# Substitutions in a minibinder against an acyltransferase from Synechococcus sp. BS56D

Target sequence: MLFLTFSESLHLSMLSKALSSLNTLRIRLFSKVTVSYLRLLGADVCWTTLFYGPVSIIGDPANLSIGSHTKINHNVLINCTDLVSIGSYVTISSGVTLHTSTYQTFRVHVSAPIRIQSHVWIASSAVILPGVSIGTHSIVGALSLVTSSTPPNTVSFGSPARTIREIDSSWFNL

Starting binder sequence: SAFDKLSEKGKIAIRLIFRVLEKTAKDLQRARRRYKNGDKEAKDEIIATKEGIALLMIQIWGVSGSEELIRAGLELLALYA

The two are predicted to dock like this:
């Protein structure tokens, strides 16, 4: 059992803050390397896009565009067999999957673009199917299966996802 | 030239890096104009884009170890200053 003096406790608190700052810098550097890599592969990704962790890209990265100040969390899968357009100020939470292609039956392969408009929040582990557009200022609930496009300014939730209400400006507190 | 002395993989990498560097320099030029014209959100874009440029210059050094290619990158950036 370790007992810490007041001075040792203060130094550990300062060390914890310093280590947190270094981890933030490490994440920012990782994110810049990810942006550089995607741009080298032909993707149109803004330098203000923040990647908190690895992202899996399937298909052609040249089909991917990501707008400014968008945040991509851990373990996101982006299938770019067709166009994937992600706007500005979007948050894509951990484990979200974007599928521009799928098999409807054993021998039928479907592909269609995905469009995530600006100011959208897609919560953890939601699944977006081919051809879906998510309207601006909308929220997709966690674990939702989005089979159809959603209007702007809405909350959609469930498997399959349904629009359950409109969002007023108080949600975004502009 | 330093470029001609690179391996085939090194030549491909340097060409790609310079292509992205030029596009990034144009991004910085546009962001600076937006900021000068009153769009204060462009400040974050300027900072982030400068960080991207620094990384691309580090990548030029990592692939080539060449001061000649670093200077060429700086000259490219100067065209869009």
């Amino acid at each position: 059992m370790l007992f810490l003096t007041f001075s040792e406790s203060l130094h550990l608190s300062m060390l914890s803050k310093a280590l947190s700052s270094l981890n933030t810098l490490r994440i920012r550097l990782f994110s810049k390397v990810t942006v550089s890599y995607l741009r080298l592969l032909g993707a149109d990704v803004c330098w203000t896009t923040l990647f908190y962790g690895p992202v899996s890209i399937i298909g052609d990265p040249a089909n991917l565009s990501i707008g400014s100040h968008t945040k991509i969390n851990h373990n996101v899968l982006i299938n770019c067999t067709d166009l994937v357009s992600i706007g500005s100020y979007v948050t894509i939470s951990s484990g979200v999957t974007l599928h521009t292609s799928t098999y409807q039956t054993f021998r039928v392969h479907v592909s269609a673009p995905i469009r995530i408009q600006s100011h959208v929040w897609i919560a953890s582990s939601a699944v977006i199917l081919p051809g879906v557009s998510i309207g601006t200022h909308s929220i997709v609930g966690a674990l939702s299966l989005v089979t159809s496009s959603t209007p702007p300014n809405t909350v959609s939730f469930g498997s399959p996802a349904r629009t359950i209400r409109e969002i007023d400006s108080s949600w975004f507190n502009l | 030239s330093a470029f001609d002395k690179l391996s085939e993989k090194g030549k491909i990498a340097i060409r790609l890096i310079f292509r992205v560097l030029e596009k990034t320099a144009k991004d910085l030029q546009r962001a600076r104009r937006r900021y000068k014209n009153g769009d204060k959100e462009a400040k974050d874009e300027i900072i982030a884009t400068k960080e991207g440029i620094a990384l691309l210059m580090i990548q030029i050094w990592g692939v080539s170890g060449s001061e000649e290619l670093i200077r060429a990158g700086l000259e490219l950036l100067a065209l869009y200053a």

All structures and outcomes here were computed, and none has been tested by experiment.

## Val20 to Asp and Gly62 to Ala

This mutant was predicted to bind better than the starting sequence, which could not be placed reliably on the target. Asp20, in the binder's first helix, lay against the target's Arg39 and formed a salt bridge with it. Ala62, in the second helix, made no lasting contact. The new charge pair may have anchored the binder, but alanine also favors a helix more than glycine does, so neither substitution could take sole credit. The mutant became the parent sequence.

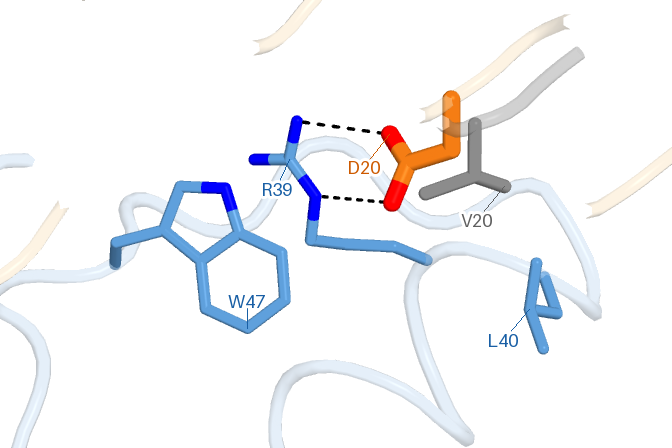
Val20 to Asp near the target's Arg39, Leu40 and Trp47, with the old side chain gray, the new one orange and target residues blue. Only one of the repeated predictions is pictured each time, with dashes for its possible hydrogen bonds; a bond that most other predictions lack is treated as absent in the text.

## Gly52 to Met

With methionine at position 52, the binder was expected to engage the target far less readily. Gly52, in the second helix, had grazed the target's Lys32 and Trp47, whereas the mutant had no well-defined binding position. Glycine lacks a side chain and lets a helix approach closely, so methionine probably needed more room than was available. The parent sequence was kept.

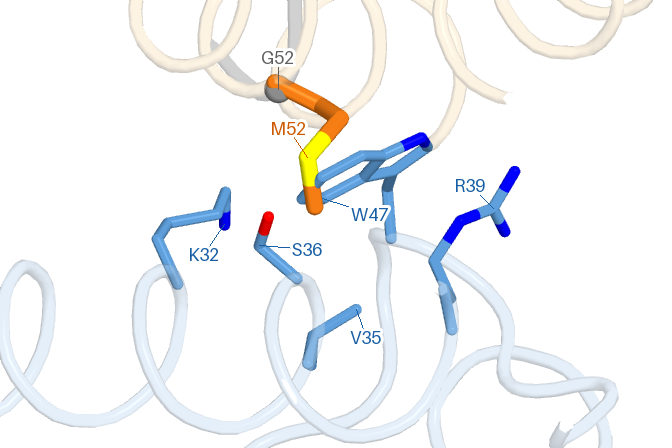
Gly52 to Met, overlaid on the parent's pose, with the target's Lys32, Ser36 and Trp47.

## Gly52 to Lys and Gln59 to Asn

Predicted binding moved sharply downward with this pair, and it was discarded. No reliable complex emerged. Lysine brought another long side chain to position 52, along with a positive charge near the target's Lys32. Further along the helix, Gln59 had hydrogen-bonded to the target's Ser36, which the shorter asparagine might not reach. Either change could have been responsible.

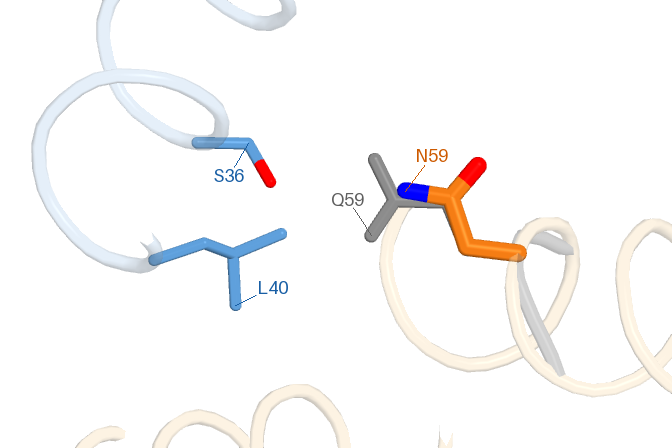
Gln59 to Asn, overlaid on the parent's pose, with the target's Ser36 and Leu40.

## Asp44 to His

Within the binder, this substitution greatly decreased predicted affinity and was not retained. The binder's Asp44, in the second helix, had only brushed the target's loop residues Thr48 and His69, yet the mutant's placement became uncertain. Such light contacts did not explain so large a loss.

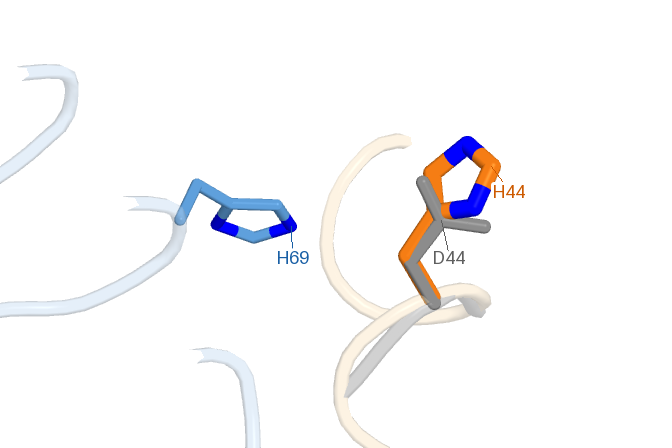
Binder Asp44 to His, overlaid on the parent's pose, with the target's His69.

## Leu16 to Phe and Glu51 to Ala

What followed from these substitutions was severe impairment of modelled binding. Leu16, in the first helix, had lightly touched the target's Leu40. Glu51, in the second, had rested against the target's Lys32 and formed a salt bridge that alanine cannot make. Losing that bridge may explain why the mutant found no settled position, although the bulkier phenylalanine could also have interfered. The parent sequence stood.

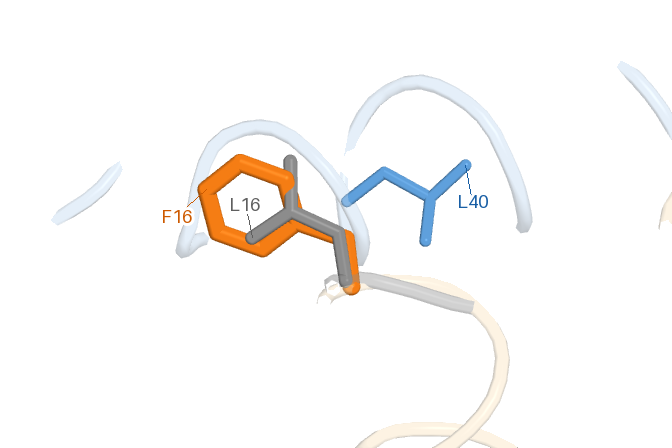
Leu16 to Phe, overlaid on the parent's pose, with the target's Leu40.

## Thr24 to Gly and Leu55 to Glu

For this mutant, the predicted interface was far worse, with no dependable binding arrangement. Thr24, in the first helix, had hydrogen-bonded to the target's Arg39 and Trp47 and leaned on the tryptophan. Leu55, in the second, had packed against the target's Lys32 and Val33. Glycine removed a hydroxyl, while glutamate put a charge beside a nonpolar valine. Both were plausible liabilities, and neither was kept.

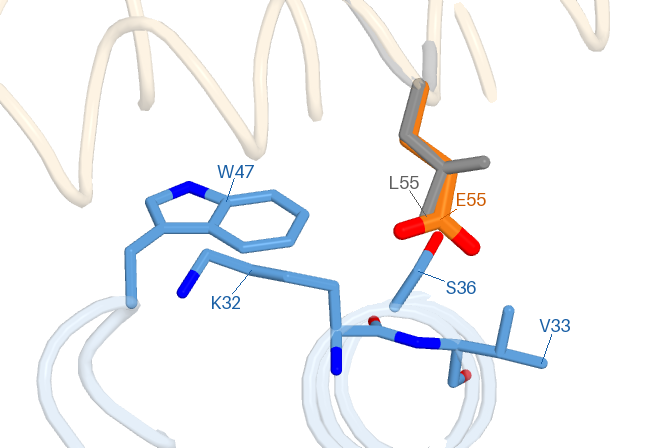
Leu55 to Glu, overlaid on the parent's pose, with the target's Lys32, Val33, Ser36 and Trp47.

## Asp27 to Val, Glu41 to Lys and Glu51 to Ala

Carrying these substitutions, the binder was predicted to bind much less readily and could no longer be positioned with confidence. In the parent sequence, which was retained, Asp27 of the first helix had skimmed the target's Arg39. Glu41 of the second had hydrogen-bonded to the target's Tyr89, and Glu51 had paired with its Lys32. Removing these acids and adding a lysine probably made the binder a poorer match for a positively charged surface.

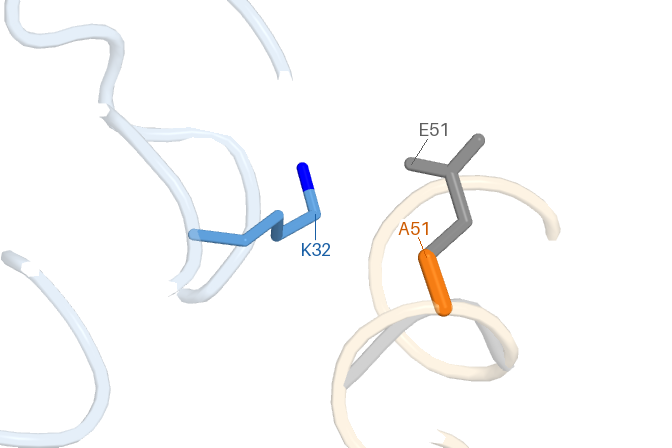
Glu51 to Ala, overlaid on the parent's pose, with the target's Lys32.

## Leu56 to Phe

Computed binding fell steeply with this substitution, so it was set aside. Leu56, in the second helix, had nestled against the target's Trp47, but the mutant yielded no trustworthy complex. Phenylalanine is also hydrophobic, so its larger, rigid ring may have been hard for this particular parent to accommodate.

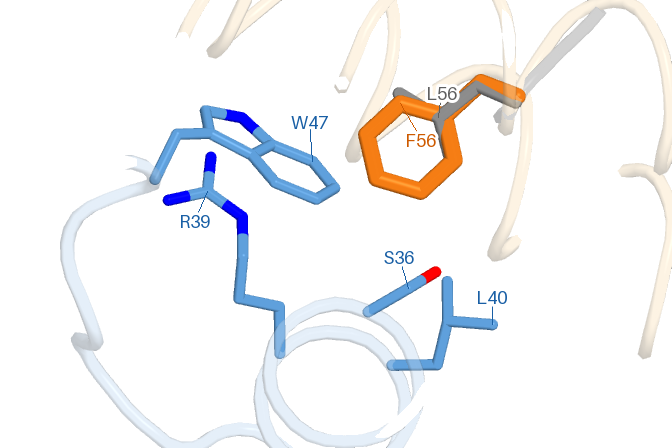
Leu56 to Phe, overlaid on the parent's pose, with the target's Ser36, Leu40 and Trp47.

## Lys23 to Ile, Glu45 to Leu and Glu51 to Ala

These changes greatly lowered the binder's expected affinity and left its position unresolved. Lys23, in the first helix, had sat near the like charge of the target's Arg39 but also formed a salt bridge with the target's Asp44. Isoleucine removed attraction and repulsion together. Glu45, in the second helix, had packed against the target's Thr48, and Glu51 again lost its pairing with Lys32. Every mutant containing Ala51 had fared badly, but none tested it alone. The parent sequence was unchanged.

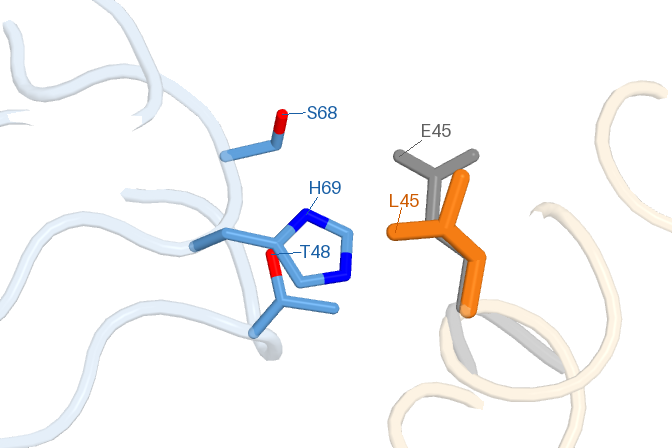
Glu45 to Leu, overlaid on the parent's pose, with the target's Thr48, Ser68 and His69.

## Gln59 to Tyr

The result of this substitution was a large enhancement of predicted binding. Gln59 had offered a hydrogen bond to the target's Ser36. Tyr59 kept a hydrogen bond to that serine and also packed against both Ser36 and Leu40, which lie one turn apart on a target helix. Tyrosine probably suited this mixed patch because it combines a polar hydroxyl with a broad nonpolar ring. The mutant became the parent sequence.

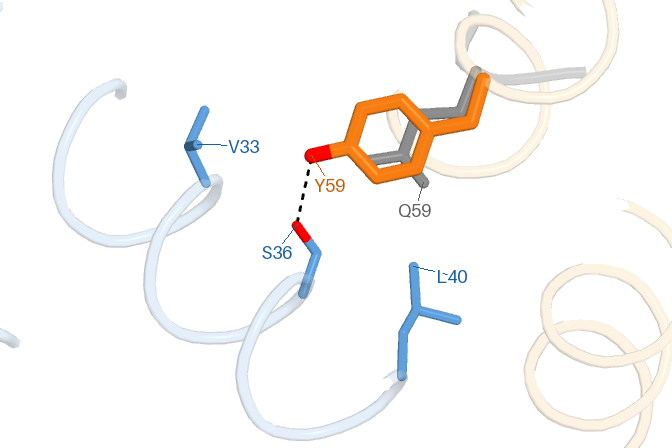
Gln59 to Tyr, with the target's Val33, Ser36 and Leu40.

## Thr24 to Tyr

For this mutant, modelled binding was far worse, and no convincing complex formed. Thr24 had held its hydroxyl close to the helix, hydrogen-bonding to the target's Arg39 and Trp47. Tyrosine carries its hydroxyl much farther out, on a ring that probably crowded the site. Threonine was retained.

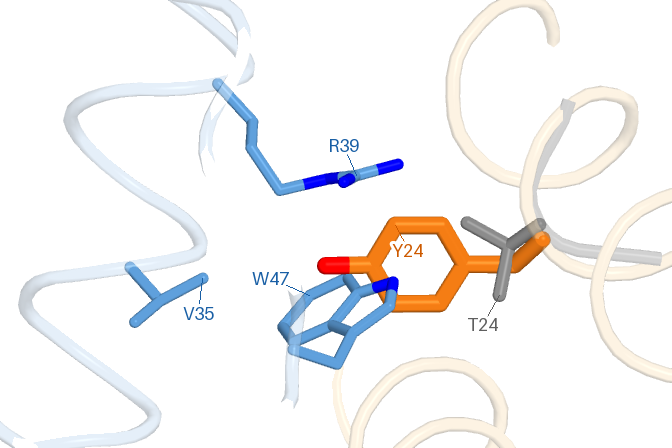
Thr24 to Tyr, overlaid on the parent's pose, with the target's Val35, Arg39 and Trp47.

## Glu45 to Ala, Glu51 to Lys and Leu55 to Ile

With these substitutions, the binder was expected to bind far less readily, and its placement became unreliable. In the current parent, Glu51 had formed salt bridges with both Arg28 and Lys32 of the target, which would tend to repel a lysine. Glu45 had only grazed the target's Thr48, while Leu55 had packed against its Lys32 and Val33, a fit that isoleucine's different branching might disturb. Charge reversal was a likely cause but was not isolated. The mutant was dropped.

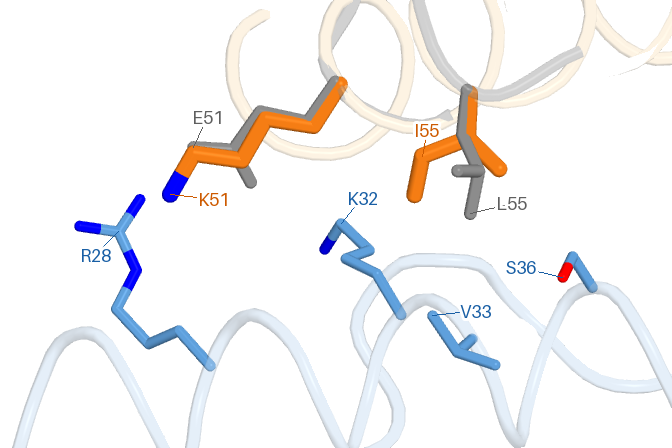
Glu51 to Lys and Leu55 to Ile, overlaid on the parent's pose, with the target's Arg28, Lys32, Val33 and Ser36.

## Ala48 to Ile and Leu55 to Ala

Predicted binding dropped sharply with this pair, which gave no clear binding geometry and was not carried forward. The binder's Ala48, in the second helix, had fitted against the target's Trp47 and Thr48, where isoleucine may have been too large. Conversely, Ala55 may have been too small to replace leucine's contact with Lys32 and Val33.

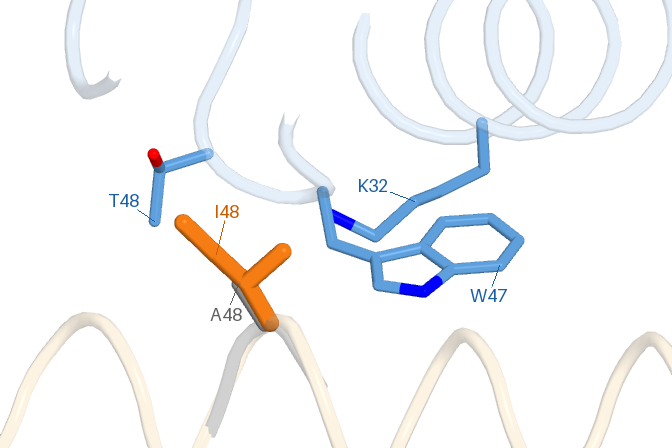
Ala48 to Ile, overlaid on the parent's pose, with the target's Lys32, Trp47 and Thr48.

## Leu56 to Phe in the Tyr59 background

This time the substitution left predicted affinity essentially unaltered. Phe56 preserved leucine's contact with the target's Trp47 and also reached Ser36 and Leu40, while the binder's Thr49 gained contact with Trp47. The extra contacts brought no clear benefit, so leucine stayed. The parents in the two Phe56 tests differed only at position 59, suggesting that Tyr59 steadied the interface enough to tolerate the ring.

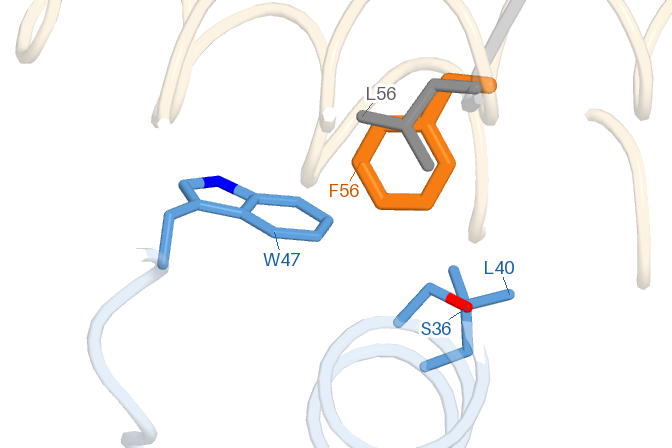
Leu56 to Phe, with the target's Ser36, Leu40 and Trp47.

## Ala13 to Leu, Thr24 to Ser and Lys50 to Glu

These substitutions enhanced computed binding, and the mutant became the parent sequence. Ser24 kept threonine's hydrogen bonds to the target's Arg39 and Trp47 but no longer packed against the tryptophan. Elsewhere in the binder, Ala48 gained a backbone hydrogen bond to the target's Lys32, and Thr49 settled against Trp47. Positions 13 and 50, in the first and second helices respectively, made no persistent target contact before or after. The smaller serine may have let the binder reseat, or Glu50 may have improved the overall charge match, but the contributions could not be separated.

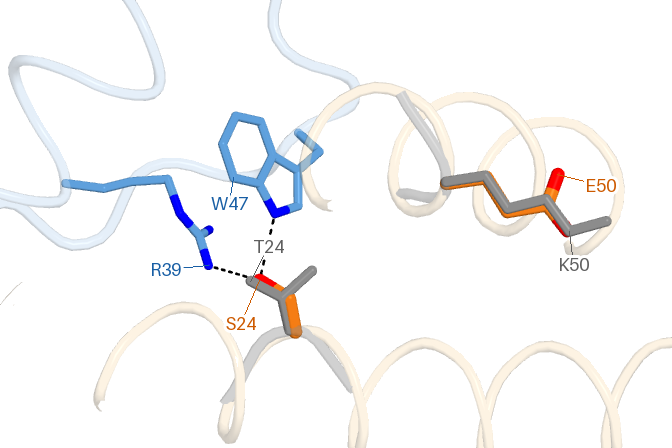
Thr24 to Ser and Lys50 to Glu, with the target's Arg39 and Trp47.

## The best design and what the target favors

The last mutant was the best overall, with a confidently modelled interface and far better predicted binding than the start. It carried Leu13, Asp20, Ser24, Glu50, Tyr59 and Ala62.

Final binder sequence: SAFDKLSEKGKILIRLIFRDLEKSAKDLQRARRRYKNGDKEAKDEIIATEEGIALLMIYIWAVSGSEELIRAGLELLALYA

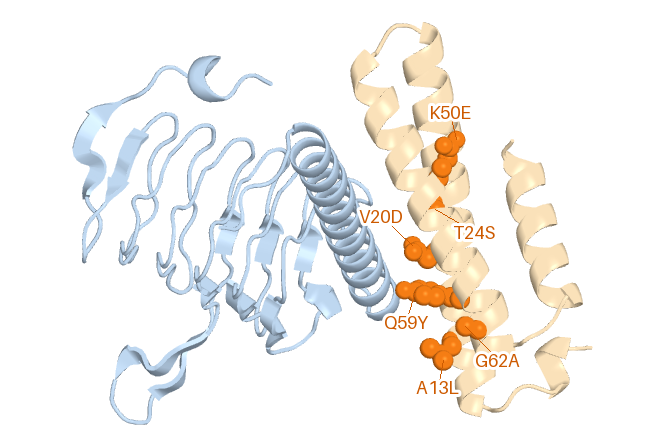
The final complex, with the target pale blue, the binder pale orange and side chains that differ from the start as orange spheres.

The predictions favored acidic binder residues opposite the target's positive charges: Asp20 for Arg39, and Glu51 for Arg28 and Lys32. Glu41 reached the target's loops at His69 and Tyr89. Hydrophobic packing came from Ile17 against the target's Leu40, Leu55 against Lys32 and Val33, and Leu56 against Trp47. The clearest single gain came from tyrosine at binder position 59, which both hydrogen-bonded to Ser36 and covered Leu40.

Around the target's Trp47, the predictions favored small binder residues: serine or threonine at 24, glycine at 52 and, less certainly, alanine at 48. They argued against bulk at those positions, against histidine at binder position 44 and, on evidence from combined substitutions only, against replacing Glu51 or Leu55.